# Nanobody variants against a PRC-barrel domain

The target is a PRC-barrel domain-containing protein from Mycoplasmatota; the sequence shown may be a single domain of it.

Target sequence: MMRLSEMQHKDIIDLNGNKIGNIIDVKIDEKGNLLSLIVEQQKTLFRFSSKDIETEITWDKIETIGVDVILVKM

The site combines strand residues I13, E63, T64, V69, L71 and K73 with two loop stretches, one holding L15, N16, G17 and K19, the other G66, V67 and D68.

Starting nanobody (VHH, 121 residues): QVQLQESGGGVVGPGGSLRLACAFSGRTSGLITSAWFRQTPGEERDFVAAIVVSSDTTSYGDFVEGRFTITRDNAKNTVNLQMNFLKPEDTADYYCAAIDDRGAKAVYSYWGQGTQVTVSS

Modelled complex:
Amino acid sequence: MMRLSEMQHKDIIDLNGNKIGNIIDVKIDEKGNLLSLIVEQQKTLFRFSSKDIETEITWDKIETIGVDVILVKM
Amino acid sequence: QVQLQESGGGVVGPGGSLRLACAFSGRTSGLITSAWFRQTPGEERDFVAAIVVSSDTTSYGDFVEGRFTITRDNAKNTVNLQMNFLKPEDTADYYCAAIDDRGAKAVYSYWGQGTQVTVSS
Repeated sequence: MMRLSEMQHKDIIDLNGNKIGNIIDVKIDEKGNLLSLIVEQQKTLFRFSSKDIETEITWDKIETIGVDVILVKM
Repeated sequence: QVQLQESGGGVVGPGGSLRLACAFSGRTSGLITSAWFRQTPGEERDFVAAIVVSSDTTSYGDFVEGRFTITRDNAKNTVNLQMNFLKPEDTADYYCAAIDDRGAKAVYSYWGQGTQVTVSS
């Protein structure tokens, strides 16, 4: 069993070695089932004026949940 | 902590085959994925293939087009890349790499020294 707060600090990365970002939100259905994670690349100290891009990751794309990393197959 | 050593590179004609191997030594228990990359001089490394330690799920770069197969051999502690139908554009240094489940400054934190593959007519 894992709390969402424990997952939020982990970096989401794909198999190609790209950092997707970190969890900022989730989608749940009317019955409380978790459907997907909403992931956003964290900004640096210098904010770029463009809006951050969110990526939706359905649960089936998660390959491994490690100590500091969540590995996904996009 | 973990060391990676590639082997199996060489010279082959177009349409030929090679099998690359990556041997792991040291502490391998925290690795979550292993991969192959390739690089030509003056260019960035290109993703070739990856295999997930827990599930053997694989991923391939688009240019592979079904010609290469990545596999793991737990008994020999190796990750292998079978390369078939080789083309001159596959000529590159091939590197194996791995991701640890403990995040670091780089996603693929462990790298081998590379093995040269040359496909010439």

Numbering runs sequentially along each chain and follows no antibody scheme. Every structure and binding effect described here is a computational prediction, not a measurement. Each variant mutates the nanobody and is compared with the reference, the best design so far.

## 1. V107G

V107, in CDR3, rests against target I13 and G17. Predicted outcome for V107G: a gain of affinity. It becomes the reference.

Glycine only grazes those residues. Nanobody Y108 gains contact with target L15 and N16, while I99 loses its packing against target I13 and G103 its backbone hydrogen bond to target D68. Added flexibility may let CDR3 resettle, but this trade does not clearly explain the gain.

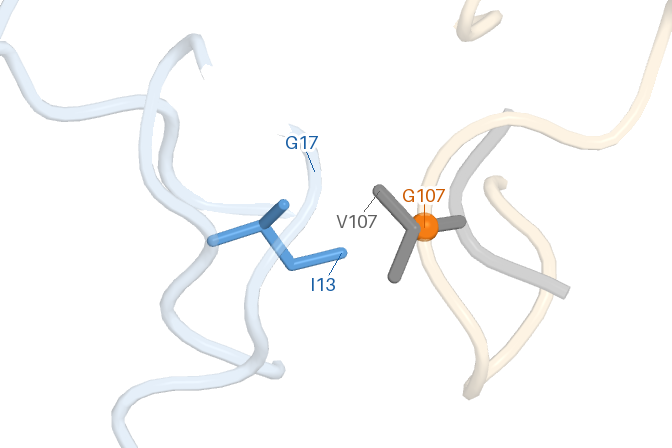
V107G beside target I13 and G17, with the old side chain in gray, the new in orange and target residues in blue. Here and below, any dashes link polar atoms that lie close in one sampled model; the description keeps to bonds found in a majority of the models.

## 2. S54W and G107N

S54, in CDR2, hydrogen-bonds to target T64; G107 lies lightly against target I13 and G17. Bottom line on the pair: much poorer predicted binding.

No reliable binding mode emerges. Tryptophan removes a small hydroxyl partner for T64, and asparagine brings a polar group toward a nonpolar surface. Either could be responsible.

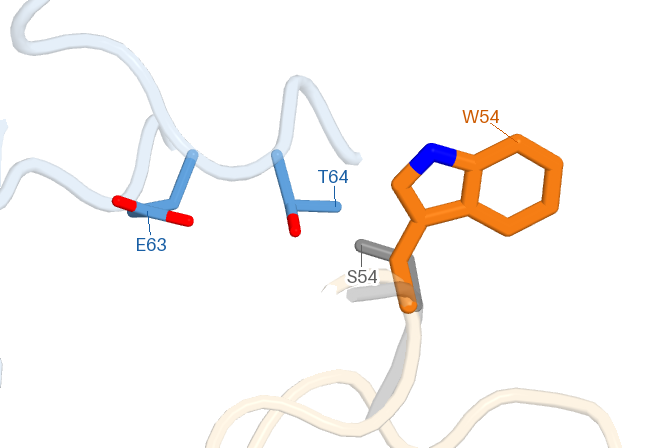
S54W with target E63 and T64.

## 3. D101N and G107E

D101, in CDR3, touches target G66 and pairs its backbone with target V67 and D68. G107 skims target I13 and G17. The affinity annotation is a steep predicted decline from the reference.

The nanobody's placement becomes uncertain. A charge beside I13 could be costly, as could neutralizing position 101; the variant cannot separate them.

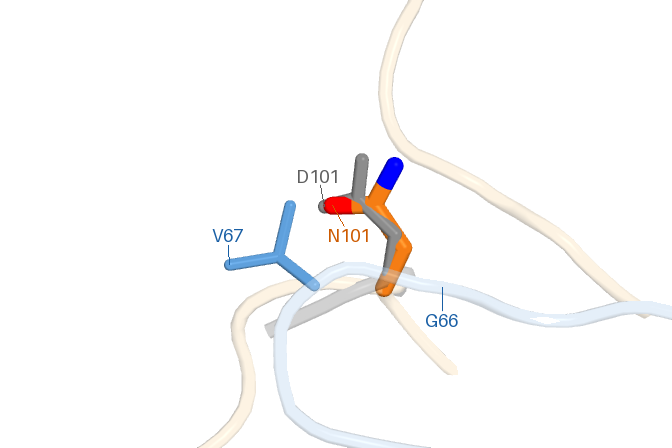
D101N with target G66 and V67.

## 4. R102F and Y108I

In CDR3, R102 leans on target V67, while Y108 covers target L15, N16 and G17 and hydrogen-bonds to the L15 backbone. By the model's reckoning, this variant is a far weaker binder than the reference.

It has no dependable pose. Isoleucine lacks tyrosine's flat ring and hydroxyl, and phenylalanine replaces a flexible, charged chain with a rigid ring. Both are plausible causes.

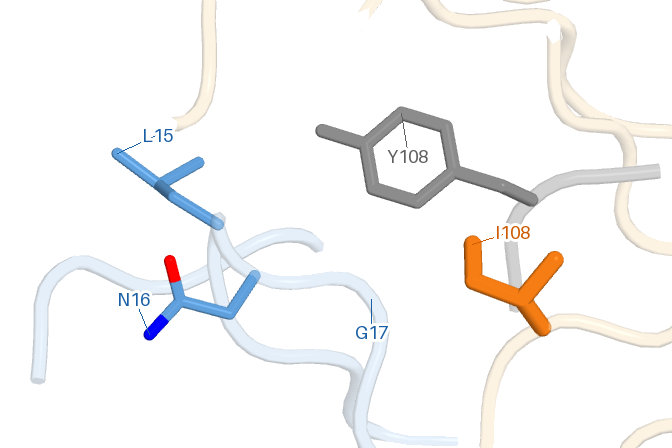
Y108I with target L15, N16 and G17.

## 5. G107L

G107 makes only glancing contact with target I13 and G17. Predicted outcome for G107L: a large loss of affinity.

This mutation alone leaves the complex without a convincing arrangement. Leucine reaches farther than the original valine, so the space over I13 and G17 may be too shallow for it.

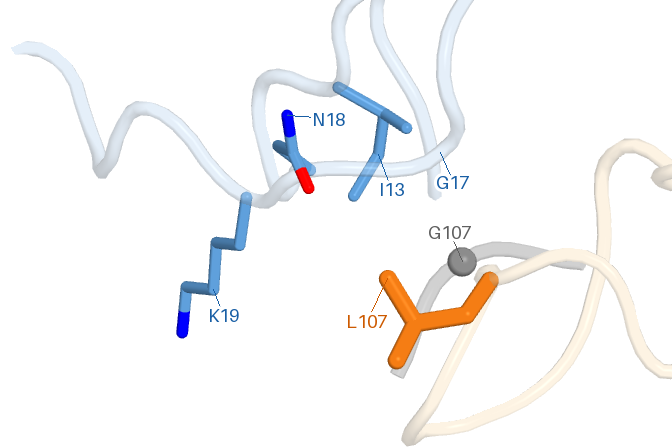
G107L with target I13, G17, N18 and K19.

## 6. Y108F

Y108 lies along target L15, N16 and G17, its hydroxyl bonded to the L15 backbone. Bottom line on Y108F: modelled binding is much poorer.

Phenylalanine still meets N16 and G17, but both the hydrogen bond and the packing with L15 are gone. In this reference, with glycine at 107, the hydroxyl may be an important anchor for CDR3.

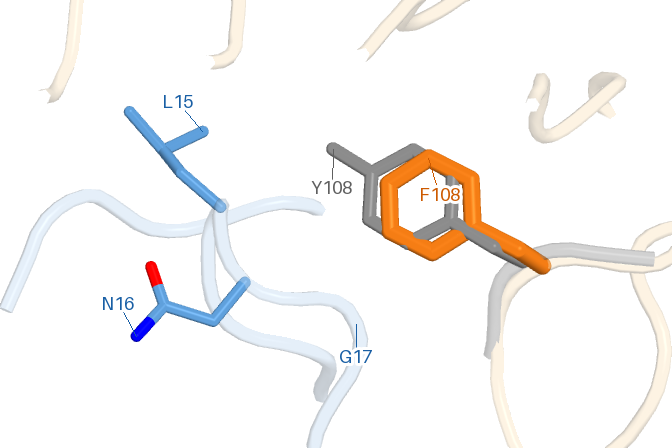
Y108F with target L15, N16 and G17.

## 7. T57P and Y108W

T57, in CDR2, hydrogen-bonds to target E63 and touches both E63 and K73. Y108 sits on the target's L15–G17 loop. The computed affinity falls sharply from the reference.

No trustworthy pose results. Proline removes a hydroxyl and constrains the backbone, while tryptophan puts a larger ring against the loop. Their effects cannot be told apart.

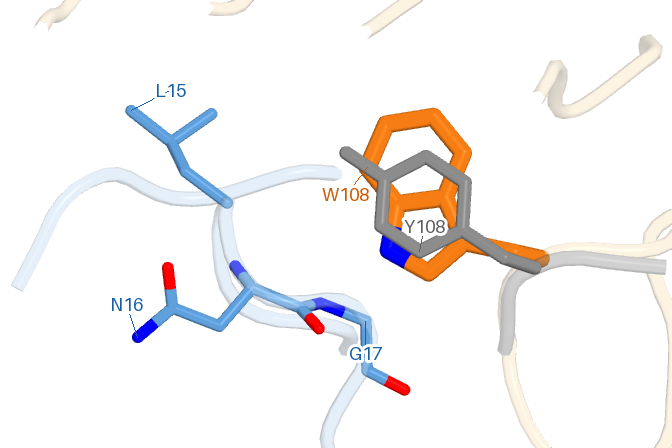
Y108W with target L15, N16 and G17.

## 8. T33E and S55D

T33, in CDR1, contacts target L71, and S55, in CDR2, hydrogen-bonds to target E63. The model rates this variant a much weaker binder than the reference.

Its docking is unresolved. Both mutations add negative charge in unpromising places, one beside a hydrophobic leucine and the other facing a glutamate, so either may contribute.

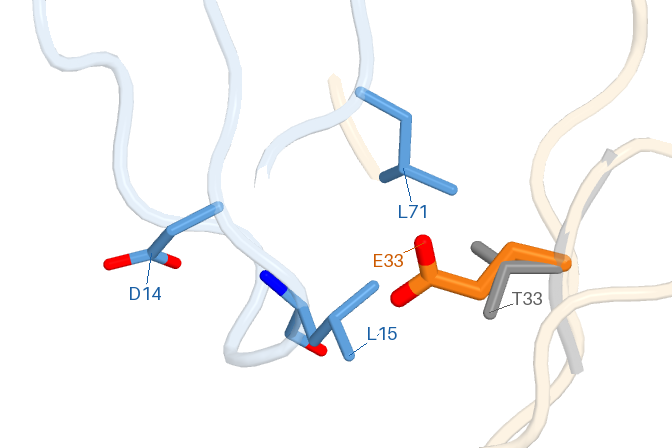
T33E laid onto the reference's pose, with target D14, L15 and L71.

## 9. T33L and D101E

T33 touches target L71; D101 touches target G66 and pairs with the backbone of V67 and D68. Predicted outcome for the pair: a gain of affinity. Both mutations carry into the new reference.

L33 spans target L15 and L71. E101 keeps the earlier contacts, adds packing against V67 and makes a further hydrogen bond to its backbone. Nanobody V52 loses touch with L71, and Y108 no longer presses on L15, though its hydrogen bond remains. Fuller hydrophobic coverage and a longer acidic side chain could each help; neither is tested alone.

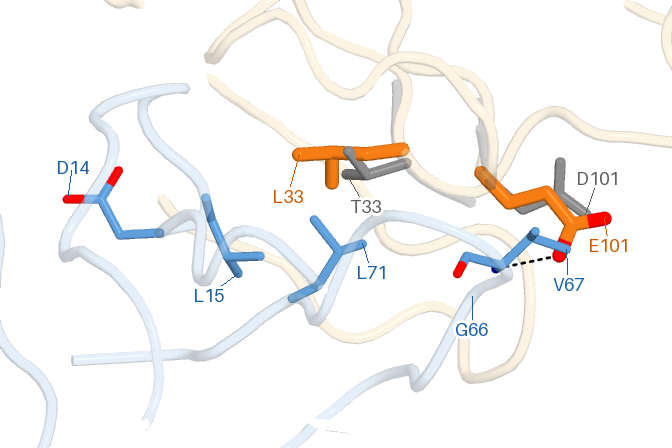
D101E and T33L with target D14, L15, G66, V67 and L71.

## 10. I99V

I99, in CDR3, just brushes target I13 and G17. Bottom line on I99V: predicted binding is essentially unaffected, and the reference stands.

The smaller valine settles against I13. Either branched hydrophobic residue seems adequate here.

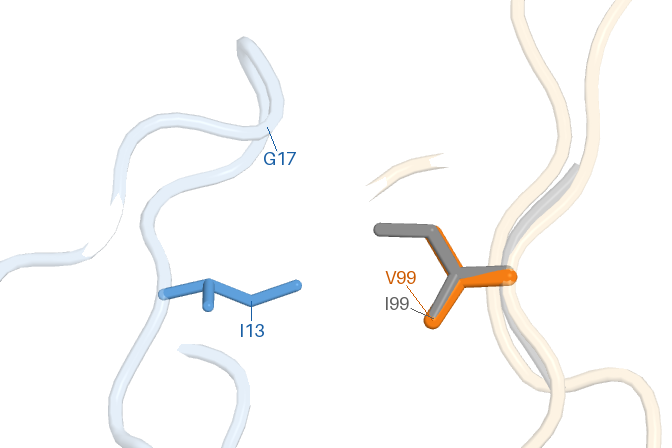
I99V with target I13 and G17.

## 11. A104E

A104, in CDR3, has marginal contact with target D11 and V69. The affinity annotation shows no real predicted departure from the reference, so alanine stays.

Glutamate finds no lasting partner on the target. It probably points into solvent, where its charge matters little.

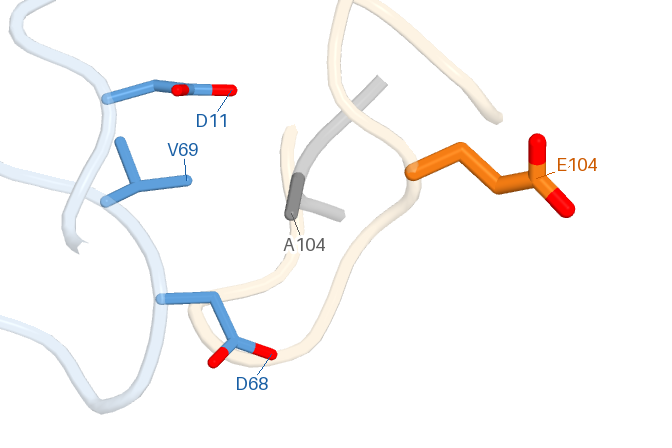
A104E with target D11, D68 and V69.

## 12. G103R and G107V

Both CDR3 glycines sit lightly on the target, G103 near V69 and G107 near I13 and G17. By the model's reckoning, this variant binds about as well as the reference. Neither mutation is kept.

R103 forms a salt bridge with target D11, hydrogen-bonds to the backbone of target H9, and engages target D68 through packing and a backbone hydrogen bond. V107 covers I13 and G17, while nanobody Y108 loses target N16. The cost of desolvating and ordering an arginine may offset the added contacts.

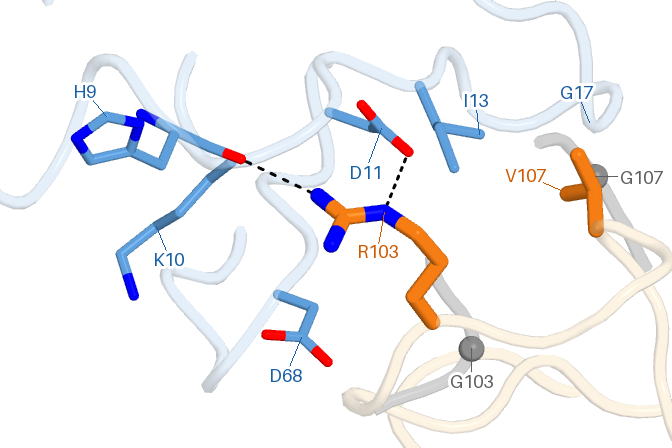
G103R and G107V with target H9, K10, D11, I13, G17 and D68.

## 13. G107V and Y108F

G107 grazes target I13 and G17; Y108 touches target N16 and G17 and hydrogen-bonds to the L15 backbone. Predicted outcome for the pair: a gain of affinity. This becomes the reference, with valine restored at 107.

V107 fits against I13 and G17, F108 retains only G17, and nanobody S59 gains a hydrogen bond to N16. Y108F alone fares badly in variant 6, so context matters. Valine's packing may make the hydroxyl dispensable, but L33 and E101 are also present now and could share in that effect.

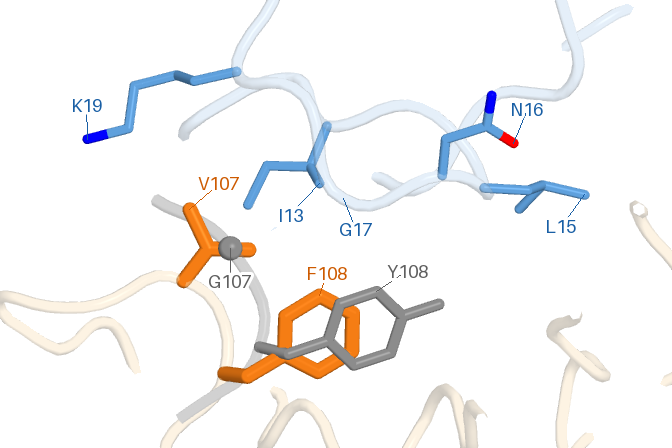
Y108F and G107V with target I13, L15, N16, G17 and K19.

## 14. L33V and V107A

L33 bridges target L15 and L71, and V107 lies over target I13 and G17. Bottom line on the pair: far poorer predicted binding.

The model cannot place this variant with confidence. Both mutations trim hydrophobic contacts. Since even glycine serves at 107 alongside Y108, any need for valine would depend on context, and L33V could equally be the cause.

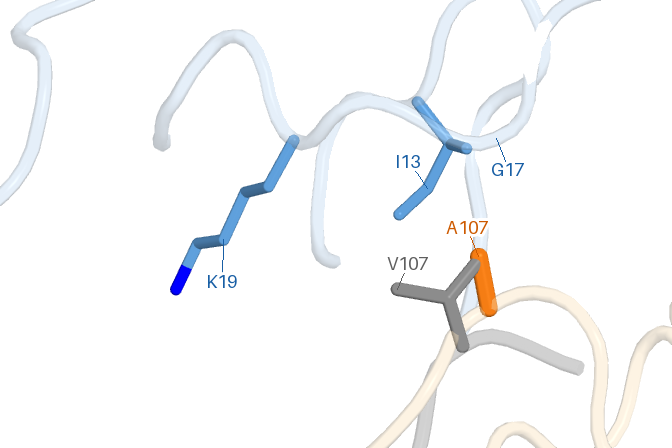
V107A with target I13, G17 and K19.

## 15. V52K and T58W

In CDR2, V52 contacts target L15 and E63, and the T58 backbone hydrogen-bonds to target K73. The affinity annotation is a large predicted drop from the reference.

No well-defined complex emerges. Lysine could in principle pair with E63, but it also brings charge next to L15, and a bulky tryptophan may disturb the backbone facing K73. Neither effect is isolated.

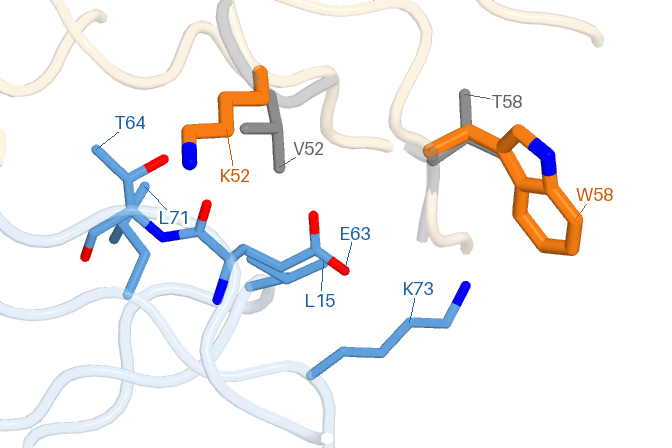
V52K and T58W laid onto the reference's pose, with target L15, E63, T64, L71 and K73.

## 16. L33A and E101I

L33 touches target L15 and L71. E101 lies against target G66 and V67, hydrogen-bonds to the V67 backbone, and in this reference pairs its own backbone with V67, D68 and V69. The model makes this variant a far weaker binder.

Its pose is uncertain. Alanine probably leaves a hydrophobic gap, and isoleucine cannot make side-chain hydrogen bonds. Either loss might suffice.

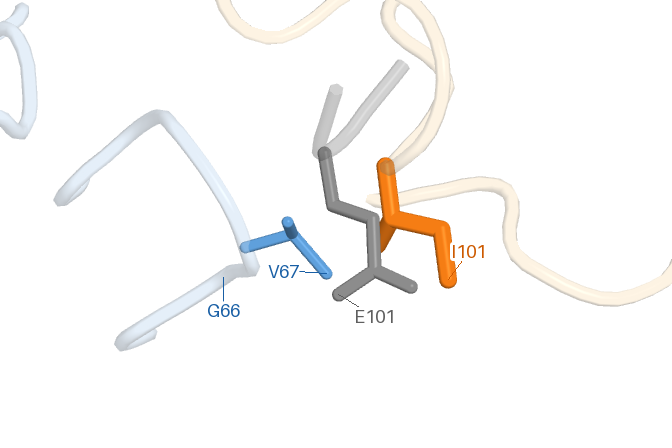
E101I laid onto the reference's pose, with target G66 and V67.

## 17. I32R

I32, in CDR1, nestles against target T64, V69 and L71. Predicted outcome for I32R: a large loss of affinity.

The single mutation leaves no credible binding mode. A long, charged side chain likely fits poorly on this mostly nonpolar patch.

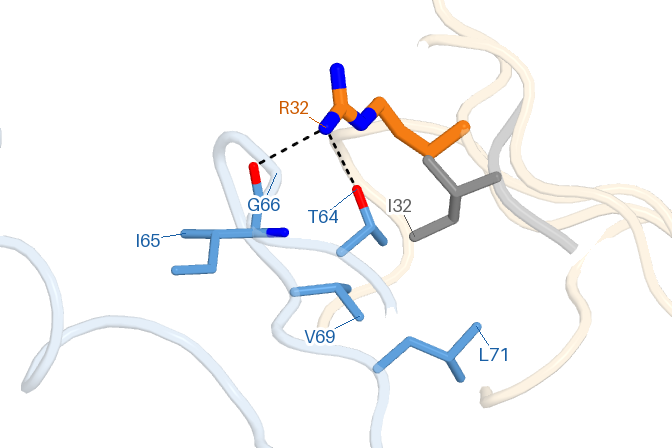
I32R with target T64, I65, G66, V69 and L71.

## 18. G103F and F108A

G103 makes a backbone hydrogen bond to target D68, and F108 rests on target G17. Bottom line on the pair: much poorer modelled binding.

F103 loses that bond and only skims target V69, while A108 has no persistent target contact. Nanobody S59 also loses its hydrogen bond to N16, and V107 its packing against I13. CDR3 appears to loosen at both positions, though the blame cannot be divided.

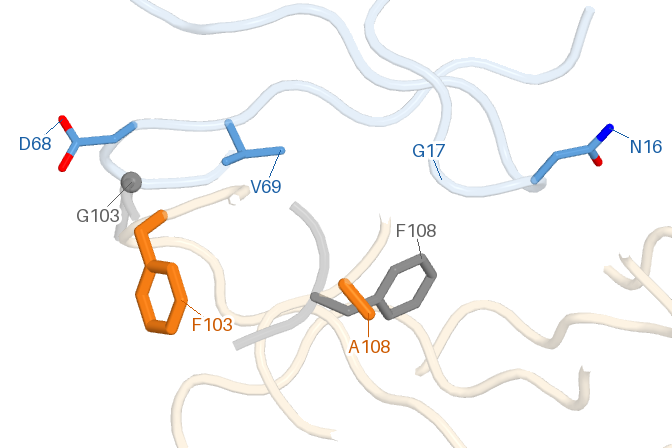
G103F and F108A with target N16, G17, D68 and V69.

## The final design

The best design is variant 13, which differs from the start by T33L, D101E and Y108F. It is predicted to bind far better than the starting nanobody, and its modelled interface is moderately confident.

Final sequence: QVQLQESGGGVVGPGGSLRLACAFSGRTSGLILSAWFRQTPGEERDFVAAIVVSSDTTSYGDFVEGRFTITRDNAKNTVNLQMNFLKPEDTADYYCAAIDERGAKAVFSYWGQGTQVTVSS

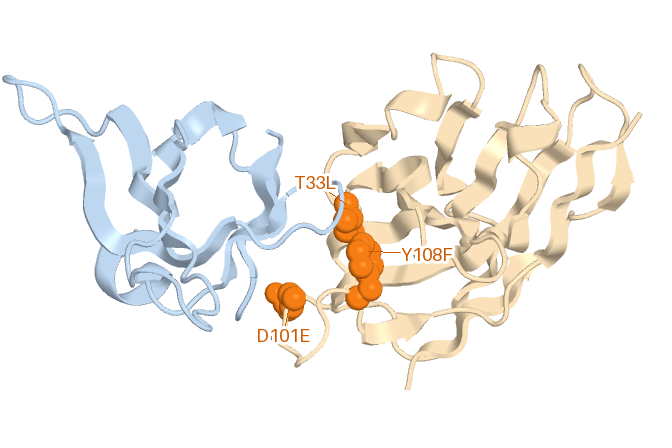
The final complex, with the target in pale blue, the nanobody in pale orange and side chains that differ from the start as orange spheres.

## What this target wants

The predictions favor hydrophobic coverage of target L15, V69 and L71, supplied by nanobody I32, L33 and V52, with framework F47 against target L15 and N16. Beside this patch, they favor keeping small hydroxyl residues: S54 for target T64, S55 and T57 for E63, and S59 for N16. The T58 backbone holds target K73.

In CDR3, the favored arrangement pairs the backbone at 101 with target V67–V69, with glutamate adding a hydrogen bond, R102 touching V67 and G103 bonding to D68. Target I13 and G17 suit a compact residue at 107 followed by an aromatic one. Glycine works with tyrosine, and valine with phenylalanine once L33 and E101 are present, so these positions are best chosen together. Valine at 99 and glutamate at 104 make little predicted difference.

The clearest things to avoid, each tested alone, are arginine at 32, and, in the earlier glycine-107 design, leucine at 107 or loss of the Y108 hydroxyl. Paired mutations also suggest, less firmly, avoiding charge near target L15 and L71, an acid facing E63, bulky CDR2 substitutions, a shorter side chain at 33, a neutral one at 101 and loss of the ring at 108.